Biochemist: How does a small protein grip a surface of strands and loops where charged groups and backbone amides, content in water, lie among aromatic rings? That is the problem this HutD family protein from Myroides sets for a minibinder.

The target is: MHIEFIQKETVTANQWSGGQTREYSIYPKMALYADRKFAFRISSATIETIPSEFTKFEGYHRYLAMLDGKLDLTINGVDQHYENHELFTFKSTDTITSYSKGTDFNLMLQDTIVDEVVAVRQEPFQTNQPFIMLFALAAGEVVINTQSFDMQLWDCILITNEEEQTVEVQVNQPTIVGYWSMPEIK

The starting binder is: MERFPSLSPEEREEVERLAAEYERFFAEHPEAVAAVLADPGFPPSPEGYPRAALREAVEAYLRR

Computed backbone of the complex, before any changes:
Amino acid sequence: MHIEFIQKETVTANQWSGGQTREYSIYPKMALYADRKFAFRISSATIETIPSEFTKFEGYHRYLAMLDGKLDLTINGVDQHYENHELFTFKSTDTITSYSKGTDFNLMLQDTIVDEVVAVRQEPFQTNQPFIMLFALAAGEVVINTQSFDMQLWDCILITNEEEQTVEVQVNQPTIVGYWSMPEIK
Amino acid sequence: MERFPSLSPEEREEVERLAAEYERFFAEHPEAVAAVLADPGFPPSPEGYPRAALREAVEAYLRR
């Protein structure tokens, strides 16, 4: 089992034409987002100019939540509204126009991953899934089995659990939690 | 419920005006829009793009 503590301050903010993006993780680690050949990607982006279009991808589904406010958008021309920290899912082929500025959390999963859990949690849980993600919505201690981490706001932990051992996670502050199976070999 | 309930009335009016302006402009130049969106250099970031950036790229394409 490998635990990667990915502090927001260590993640380079790259410019996009409508804001900044931080890529917390991409799998495999040598994958490039632009090549569209990754199994999953964990990121956070700002939307600083509106209206803005999301880039479309084939073969992915996404989980998104705003981190610092509410979100008004259209999905395939239909108005949608989400509260702060409210997760929603959509296909990467959907036409998305954002009408709100702010900072988002974004998880992209290859469509061959179908068993994921992605939810805001603030109580202990356990799983034996090979990938486990924690994204902090509030500062606090997280304990993974017996190892303690002091997460700050919008820090990330990625656990690679290839042996599929039981992993016990203790958290009592709001956290975006995700876990899913090993992607199929490309 | 009002469209875009997270926006103030002033913000909503401005956003709706900009959206209508962009929709009109892109509808007038469908081949140029398609050409710009097909260009591997657009958008310069894979995250997405503001509609203002697409408009600027289309205007540059039309000046060729």
């Amino acid at each position: 089992m490998h635990i990667e503590f990915i502090q927001k301050e260590t993640v380079t903010a790259n410019q996009w034409s409508g804001g900044q993006t931080r890529e917390y993780s991409i799998y495999p680690k040598m994958a490039l987002y632009a090549d569209r050949k990754f199994a999953f990607r964990i990121s956070s982006a700002t939307i600083e100019t509106i209206p803005s279009e999301f880039t479309k991808f084939e073969g992915y589904h996404r989980y998104l939540a705003m981190l610092d406010g509410k979100l008004d958008l259209t999905i395939n021309g239909v108005d949608q509204h989400y509260e702060n920290h409210e997760l929603f899912t959509f296909k990467s082929t959907d036409t998305i126009t954002s009408y709100s500025k702010g900072t988002d959390f974004n998880l992209m999963l290859q469509d061959t991953i179908v068993d994921e859990v992605v939810a805001v949690r603030q109580e202990p849980f356990q799983t034996n899934q090979p990938f486990i993600m924690l994204f902090a919505l509030a500062a606090g201690e997280v304990v993974i089995n017996t190892q303690s981490f002091d997460m700050q706001l919008w820090d990330c932990i990625l656990i690679t659990n290839e042996e599929e051992q039981t992993v016990e996670v203790q958290v009592n502050q709001p956290t975006i939690v995700g876990y899913w199976s090993m992607p199929e070999i490309k | 419920m009002e469209r875009f309930p997270s926006l103030s009335p002033e913000e909503r009016e401005e956003v709706e005006r900009l959206a209508a302006e962009y929709e009109r402009f892109f509808a007038e130049h469908p081949e140029a829009v398609a050409a710009v969106l097909a260009d591997p250099g657009f958008p310069p970031s894979p995250e997405g793009y503001p509609r203002a950036a697409l408009r600027e790229a289309v205007e540059a394409y039309l000046r060729r």

Structural biologist: The structures and binding effects here are all computed, and none is measured. Each binder mutant is compared with the reference, the best design so far.

Biochemist: Binder Arg51, in helix 3, touches target Pro51, salt-bridges Glu53 and hydrogen-bonds Thr97. Does tryptophan in place of Arg51 give better affinity?

Structural biologist: Yes, far better predicted affinity, and this becomes the reference. Tryptophan keeps the backbone bond to target Pro51, lies against Pro51 and Thr97, and hydrogen-bonds Glu53. Covering that patch with a broad ring probably outweighs the salt bridge.

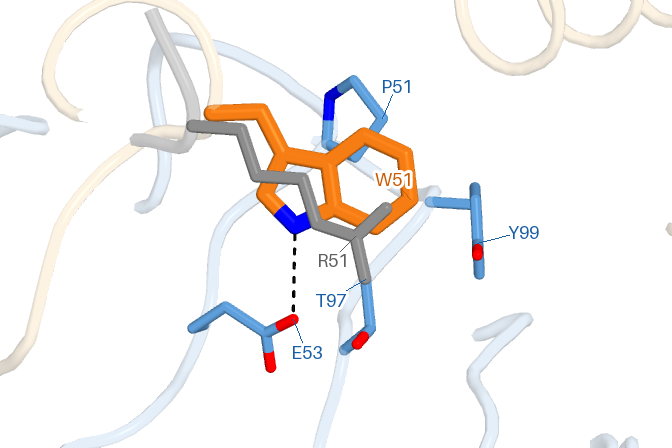
Tryptophan (orange) in place of binder Arg51 (gray), with target Pro51, Glu53, Thr97 and Tyr99 (blue). In every panel, a dashed line is a polar contact in that particular model; the text goes by what most predictions agree on, which may be fewer bonds.

Biochemist: Binder Ala34, in helix 2, has no lasting target contact. Does glutamate in its place favour binding or disfavour it?

Structural biologist: Neither, the predictions suggest, so the reference stands. Glutamate also finds no steady partner.

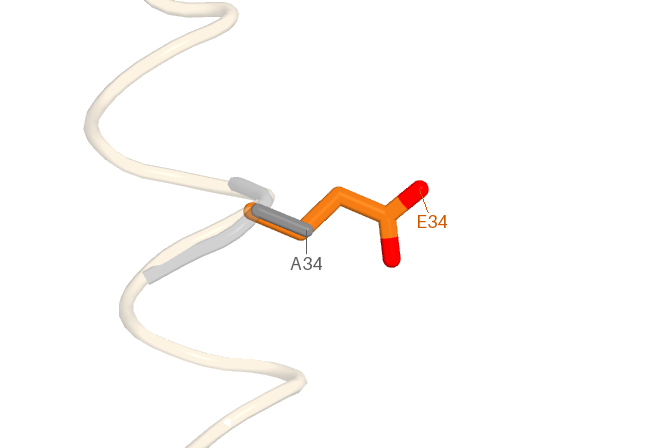
Glutamate in place of binder Ala34, with no target residue near enough to draw.

Biochemist: Binder Leu18, in helix 1, touches target Pro51, while binder Pro50, in the strand, meets target Ser17, Gly18 and Thr49. Verdict on phenylalanine in place of Leu18 with leucine in place of Pro50?

Structural biologist: Strongly detrimental, as modelled. No reliable binding arrangement emerges. Either larger side chain might crowd the interface, but their effects cannot be separated.

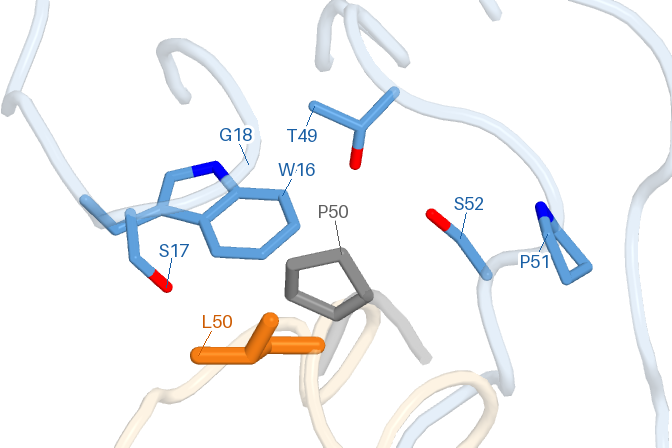
Leucine in place of binder Pro50, with target Ser17, Gly18, Thr49 and neighbours.

Biochemist: Binder Phe4, in the opening loop, rests on target Asp72 and Tyr99. Is the mutant with tyrosine in its place a poorer binder?

Structural biologist: Yes, it is predicted to be poorer. Tyrosine touches the same residues, so the contacts do not explain it. Perhaps its hydroxyl sheds water without gaining a partner.

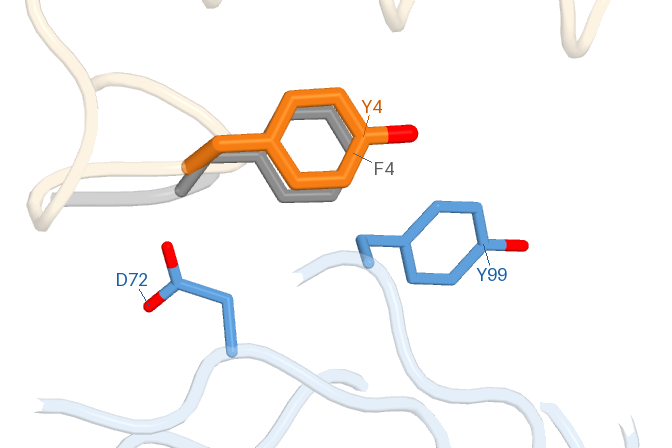
Tyrosine in place of binder Phe4, with target Asp72 and Tyr99.

Biochemist: Binder Pro46 touches target Tyr33, and its backbone bonds to Tyr33 and Thr55. Binder Gly48's backbone bonds to target Ser17 and Thr55. Do aspartate in place of Pro46 and serine in place of Gly48 improve affinity?

Structural biologist: No, computed affinity is about equal, and neither is kept. Aspartate retains only the Thr55 bond, while serine trades glycine's bonds for contact with target Trp16 and Phe54. Gains and losses may cancel.

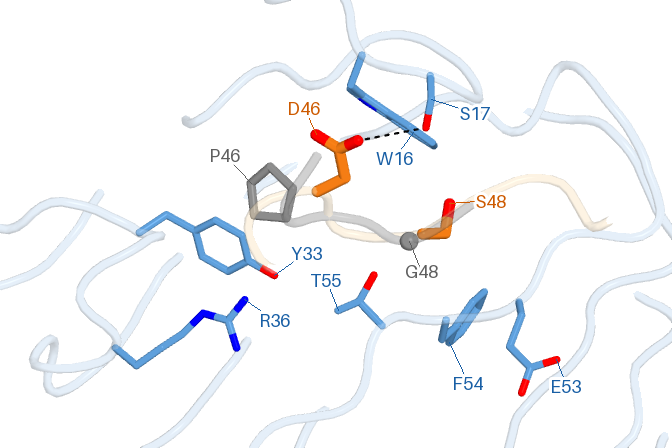
Aspartate and serine in place of binder Pro46 and Gly48, with target Trp16, Tyr33, Phe54, Thr55 and neighbours.

Biochemist: Does glutamate in place of binder Pro50, against target Ser17, Gly18 and Thr49, favour binding or disfavour it?

Structural biologist: It is predicted to disfavour it heavily. Those contacts persist, though binder Ser45 loses its bond to target Ser17. Proline's rigidity may hold this stretch in shape, and a charge may be costly here.

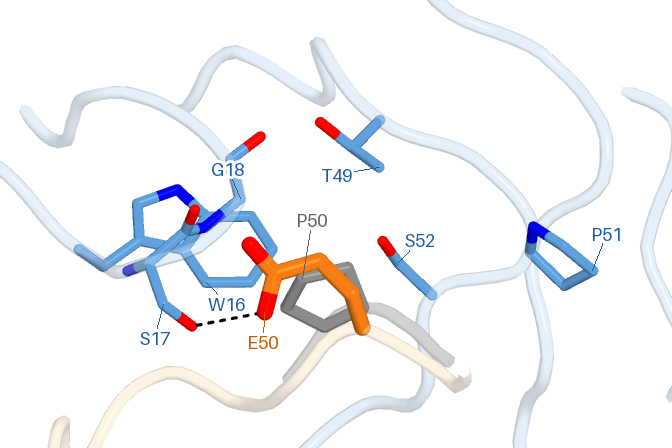
Glutamate in place of binder Pro50, with target Ser17, Gly18, Thr49 and neighbours.

Biochemist: Binder Ser6 touches target Lys70 and bonds to Asp72 through both backbone and side chain. Verdict on tyrosine in place of Ser6, together with tyrosine in place of Phe4?

Structural biologist: Strongly detrimental in the predictions, more so than the Phe4 edit alone. Binder Tyr4 keeps its partners. Binder Tyr6 reaches target Leu71, His81, Tyr82 and Glu83 but loses the side-chain bond to Asp72, which may matter more.

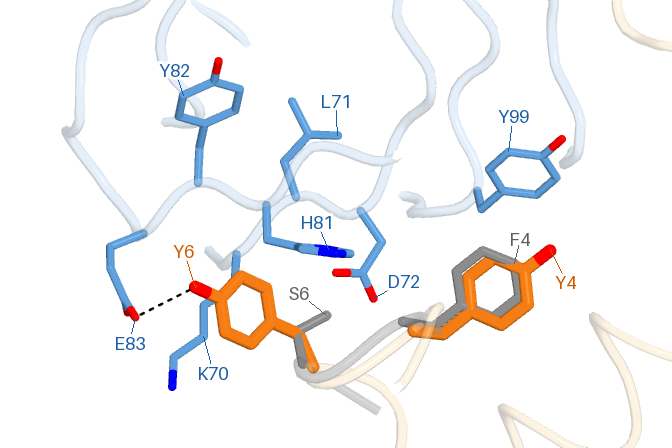
Tyrosines in place of binder Ser6 and Phe4, with target Lys70, Asp72, Glu83, Tyr99 and neighbours.

Biochemist: Is the mutant with histidine in place of binder Phe4, over target Asp72 and Tyr99, a poorer binder?

Structural biologist: Yes, poorer as computed. Both contacts remain, so, as with tyrosine, I suspect the ring's added polarity.

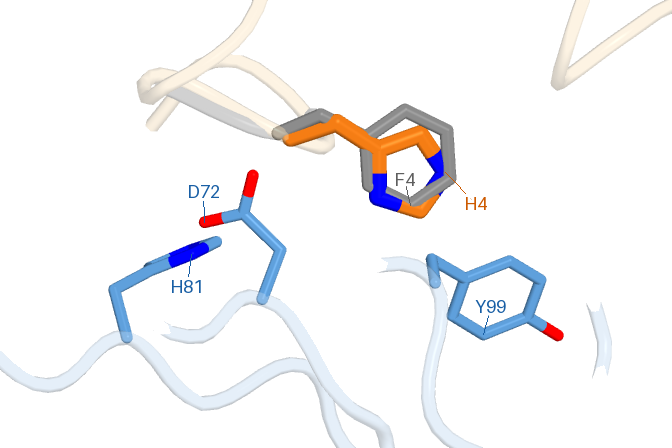
Histidine in place of binder Phe4, with target Asp72, His81 and Tyr99.

Biochemist: Binder Val15, in helix 1, leans on target Tyr99. Does leucine in its place give better affinity?

Structural biologist: No, expected affinity is about equal, and valine stays. Leucine meets the same ring, which apparently accepts either aliphatic group.

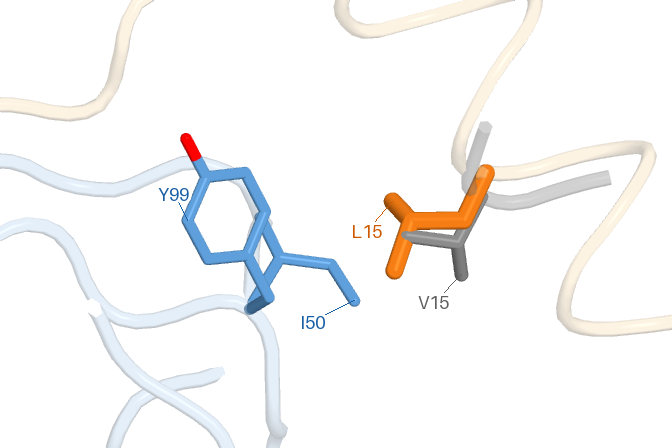
Leucine in place of binder Val15, with target Ile50 and Tyr99.

Biochemist: Binder Trp51 covers target Pro51 and Thr97 and bonds to Glu53. Does valine in its place favour binding or disfavour it?

Structural biologist: It disfavours it, by prediction. Valine keeps target Pro51 and picks up Ser52, but loses Thr97 and Glu53. It seems too short to span the patch.

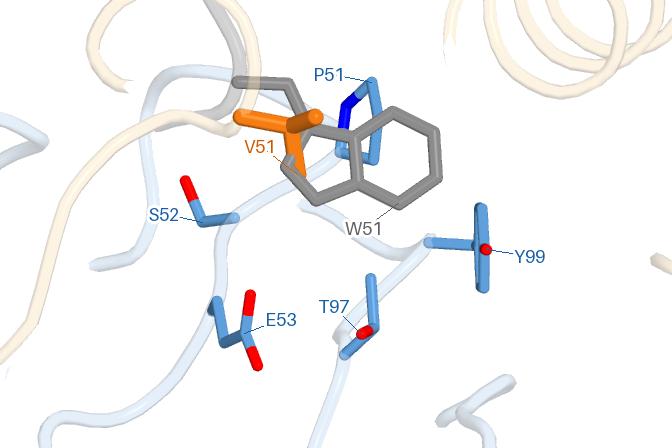
Valine in place of binder Trp51, with target Pro51, Ser52, Glu53, Thr97 and Tyr99.

Biochemist: Verdict on arginine in place of binder Phe4, the ring against target Asp72 and Tyr99?

Structural biologist: Detrimental to modelled binding. Arginine instead salt-bridges target Asp68, while binder Arg3 loses target Asp79 and binder Pro5 loses target His81. The new pairing appears to pull the loop out of position.

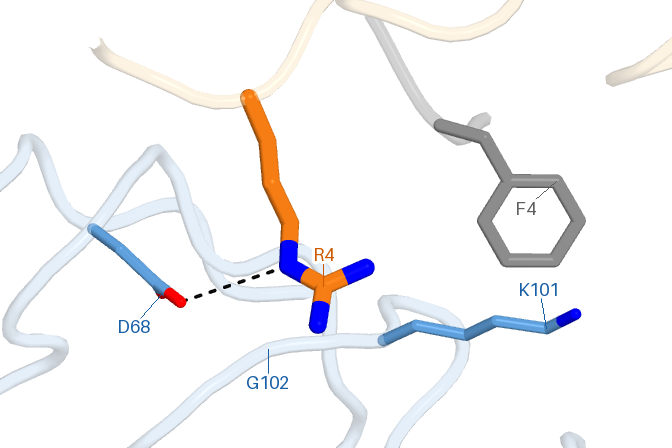
Arginine in place of binder Phe4, the old binder overlaid on the new pose, with target Asp68, Lys101 and Gly102.

Biochemist: In the loops, binder Pro5 touches target His81, and binder Ser45 touches target Trp16 and bonds to Ser17's backbone. Is the mutant with leucine in place of Pro5 and glutamate in place of Ser45 a poorer binder?

Structural biologist: Yes, predicted binding is poorer. Leucine leaves His81 and only grazes target Asp72. Glutamate adds a bond to target Ser17, while binder Gly48 loses its own. Either edit could be responsible.

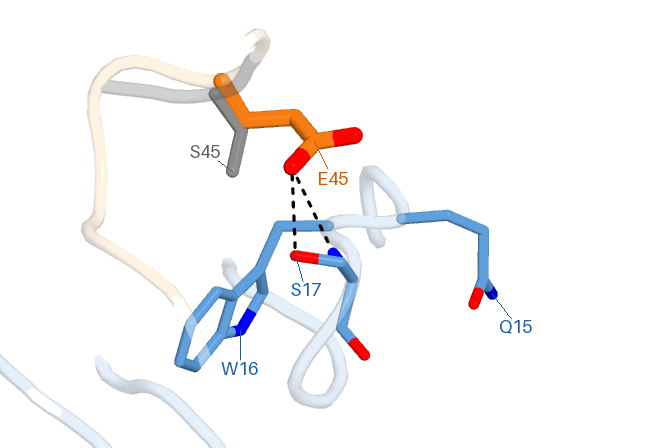
Glutamate in place of binder Ser45, with target Gln15, Trp16 and Ser17.

Biochemist: Does valine in place of binder Ser6, the partner of target Lys70 and Asp72, give better affinity?

Structural biologist: No, far poorer computed affinity. Valine makes no lasting contact. Together with the tyrosine result, this suggests that target Asp72 needs a small hydrogen-bond donor here.

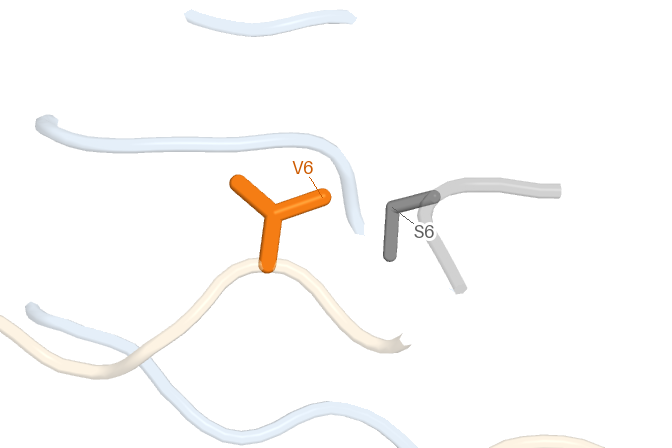
Valine in place of binder Ser6, the old binder overlaid on the new pose, with no target residue near enough to draw.

Biochemist: Binder Leu18 touches target Pro51, while binder Ala35, in helix 2, has no steady partner. Do lysine in place of Leu18 and glutamate in place of Ala35 favour binding or disfavour it?

Structural biologist: They strongly disfavour it in the modelling, which cannot place this mutant with confidence. Putting charge into a nonpolar contact is a plausible cause, but the lysine edit is not isolated.

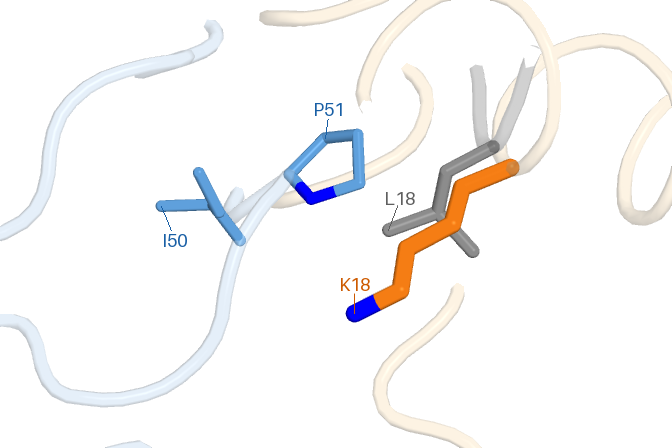
Lysine in place of binder Leu18, overlaid on the earlier design's pose, with target Ile50 and Pro51.

Biochemist: Binder Pro43, in a loop, just brushes target Thr55, and binder Tyr61, in helix 3, makes no stable contact. Verdict on asparagine in place of Pro43 with arginine in place of Tyr61?

Structural biologist: Beneficial, as predicted, and both enter the reference. Asparagine hydrogen-bonds target Thr55, as does binder Ser45's backbone, though Ser45 leaves target Trp16 and Ser17. Arginine finds no steady partner. The rearranged loop is a likely explanation, but neither edit can take sole credit.

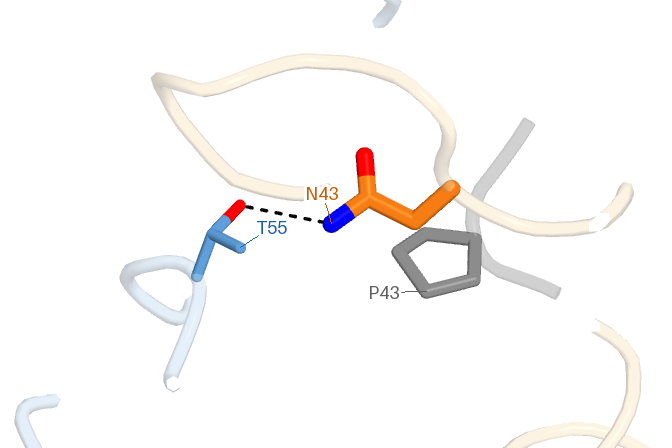
Asparagine in place of binder Pro43, with target Thr55.

Biochemist: Binder Gly48 bonds to target Thr55, and binder Trp51 engages target Pro51, Glu53 and Thr97. Is the mutant with tryptophan in place of Gly48 and valine in place of Trp51 a poorer binder?

Structural biologist: Yes, far poorer by prediction. The new tryptophan pushes among target Trp16, Ala45, Phe54 and Asp104, and valine again loses Thr97 and Glu53. Valine alone costs less in the earlier reference, so bulk at binder position 48 probably adds strain.

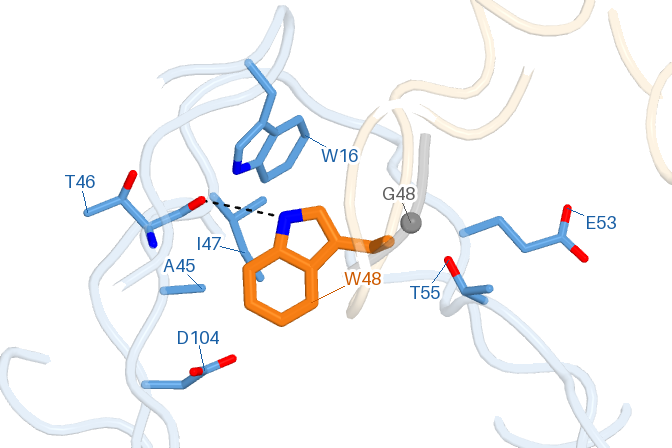
Tryptophan in place of binder Gly48, with target Trp16, Ala45, Thr55, Asp104 and neighbours.

Biochemist: Which design is best overall?

Structural biologist: The one carrying Trp51, Asn43 and Arg61, predicted to bind far better than the start, with a confidently modelled interface: MERFPSLSPEEREEVERLAAEYERFFAEHPEAVAAVLADPGFNPSPEGYPWAALREAVEARLRR

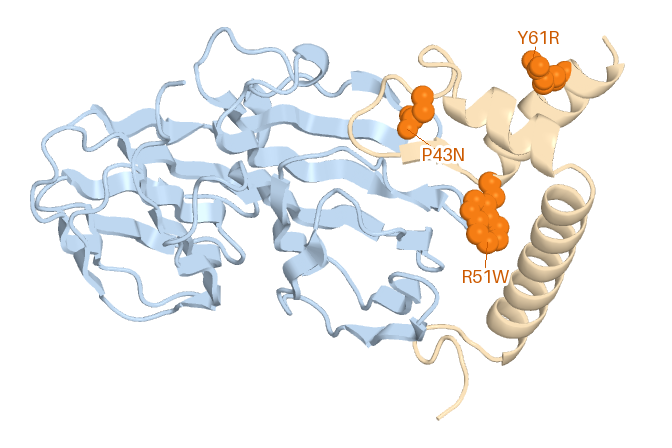
The final complex, target pale blue and binder pale orange, with changed side chains as orange spheres.

Biochemist: So what does this target want from a binder?

Structural biologist: The predictions favour two anchors. In one, binder Glu47, Tyr49 and Trp51 pair their backbones with target Thr55, Glu53 and Pro51, and Glu47 salt-bridges target Arg41. Here the binder does best with tryptophan at 51, proline at 50 and a small residue at 48. Asparagine at 43 looks useful, at least alongside arginine at 61.

In the other, binder Ser6 offers a small hydroxyl to target Asp72, and binder Phe4 lays a nonpolar ring on target Tyr99. Valine or leucine serves at binder position 15, and leucine is the safer choice at 18. The predictions argue against polarity at 4, losing serine at 6, bulk at 48 and charge at 50, even when contacts persist or multiply.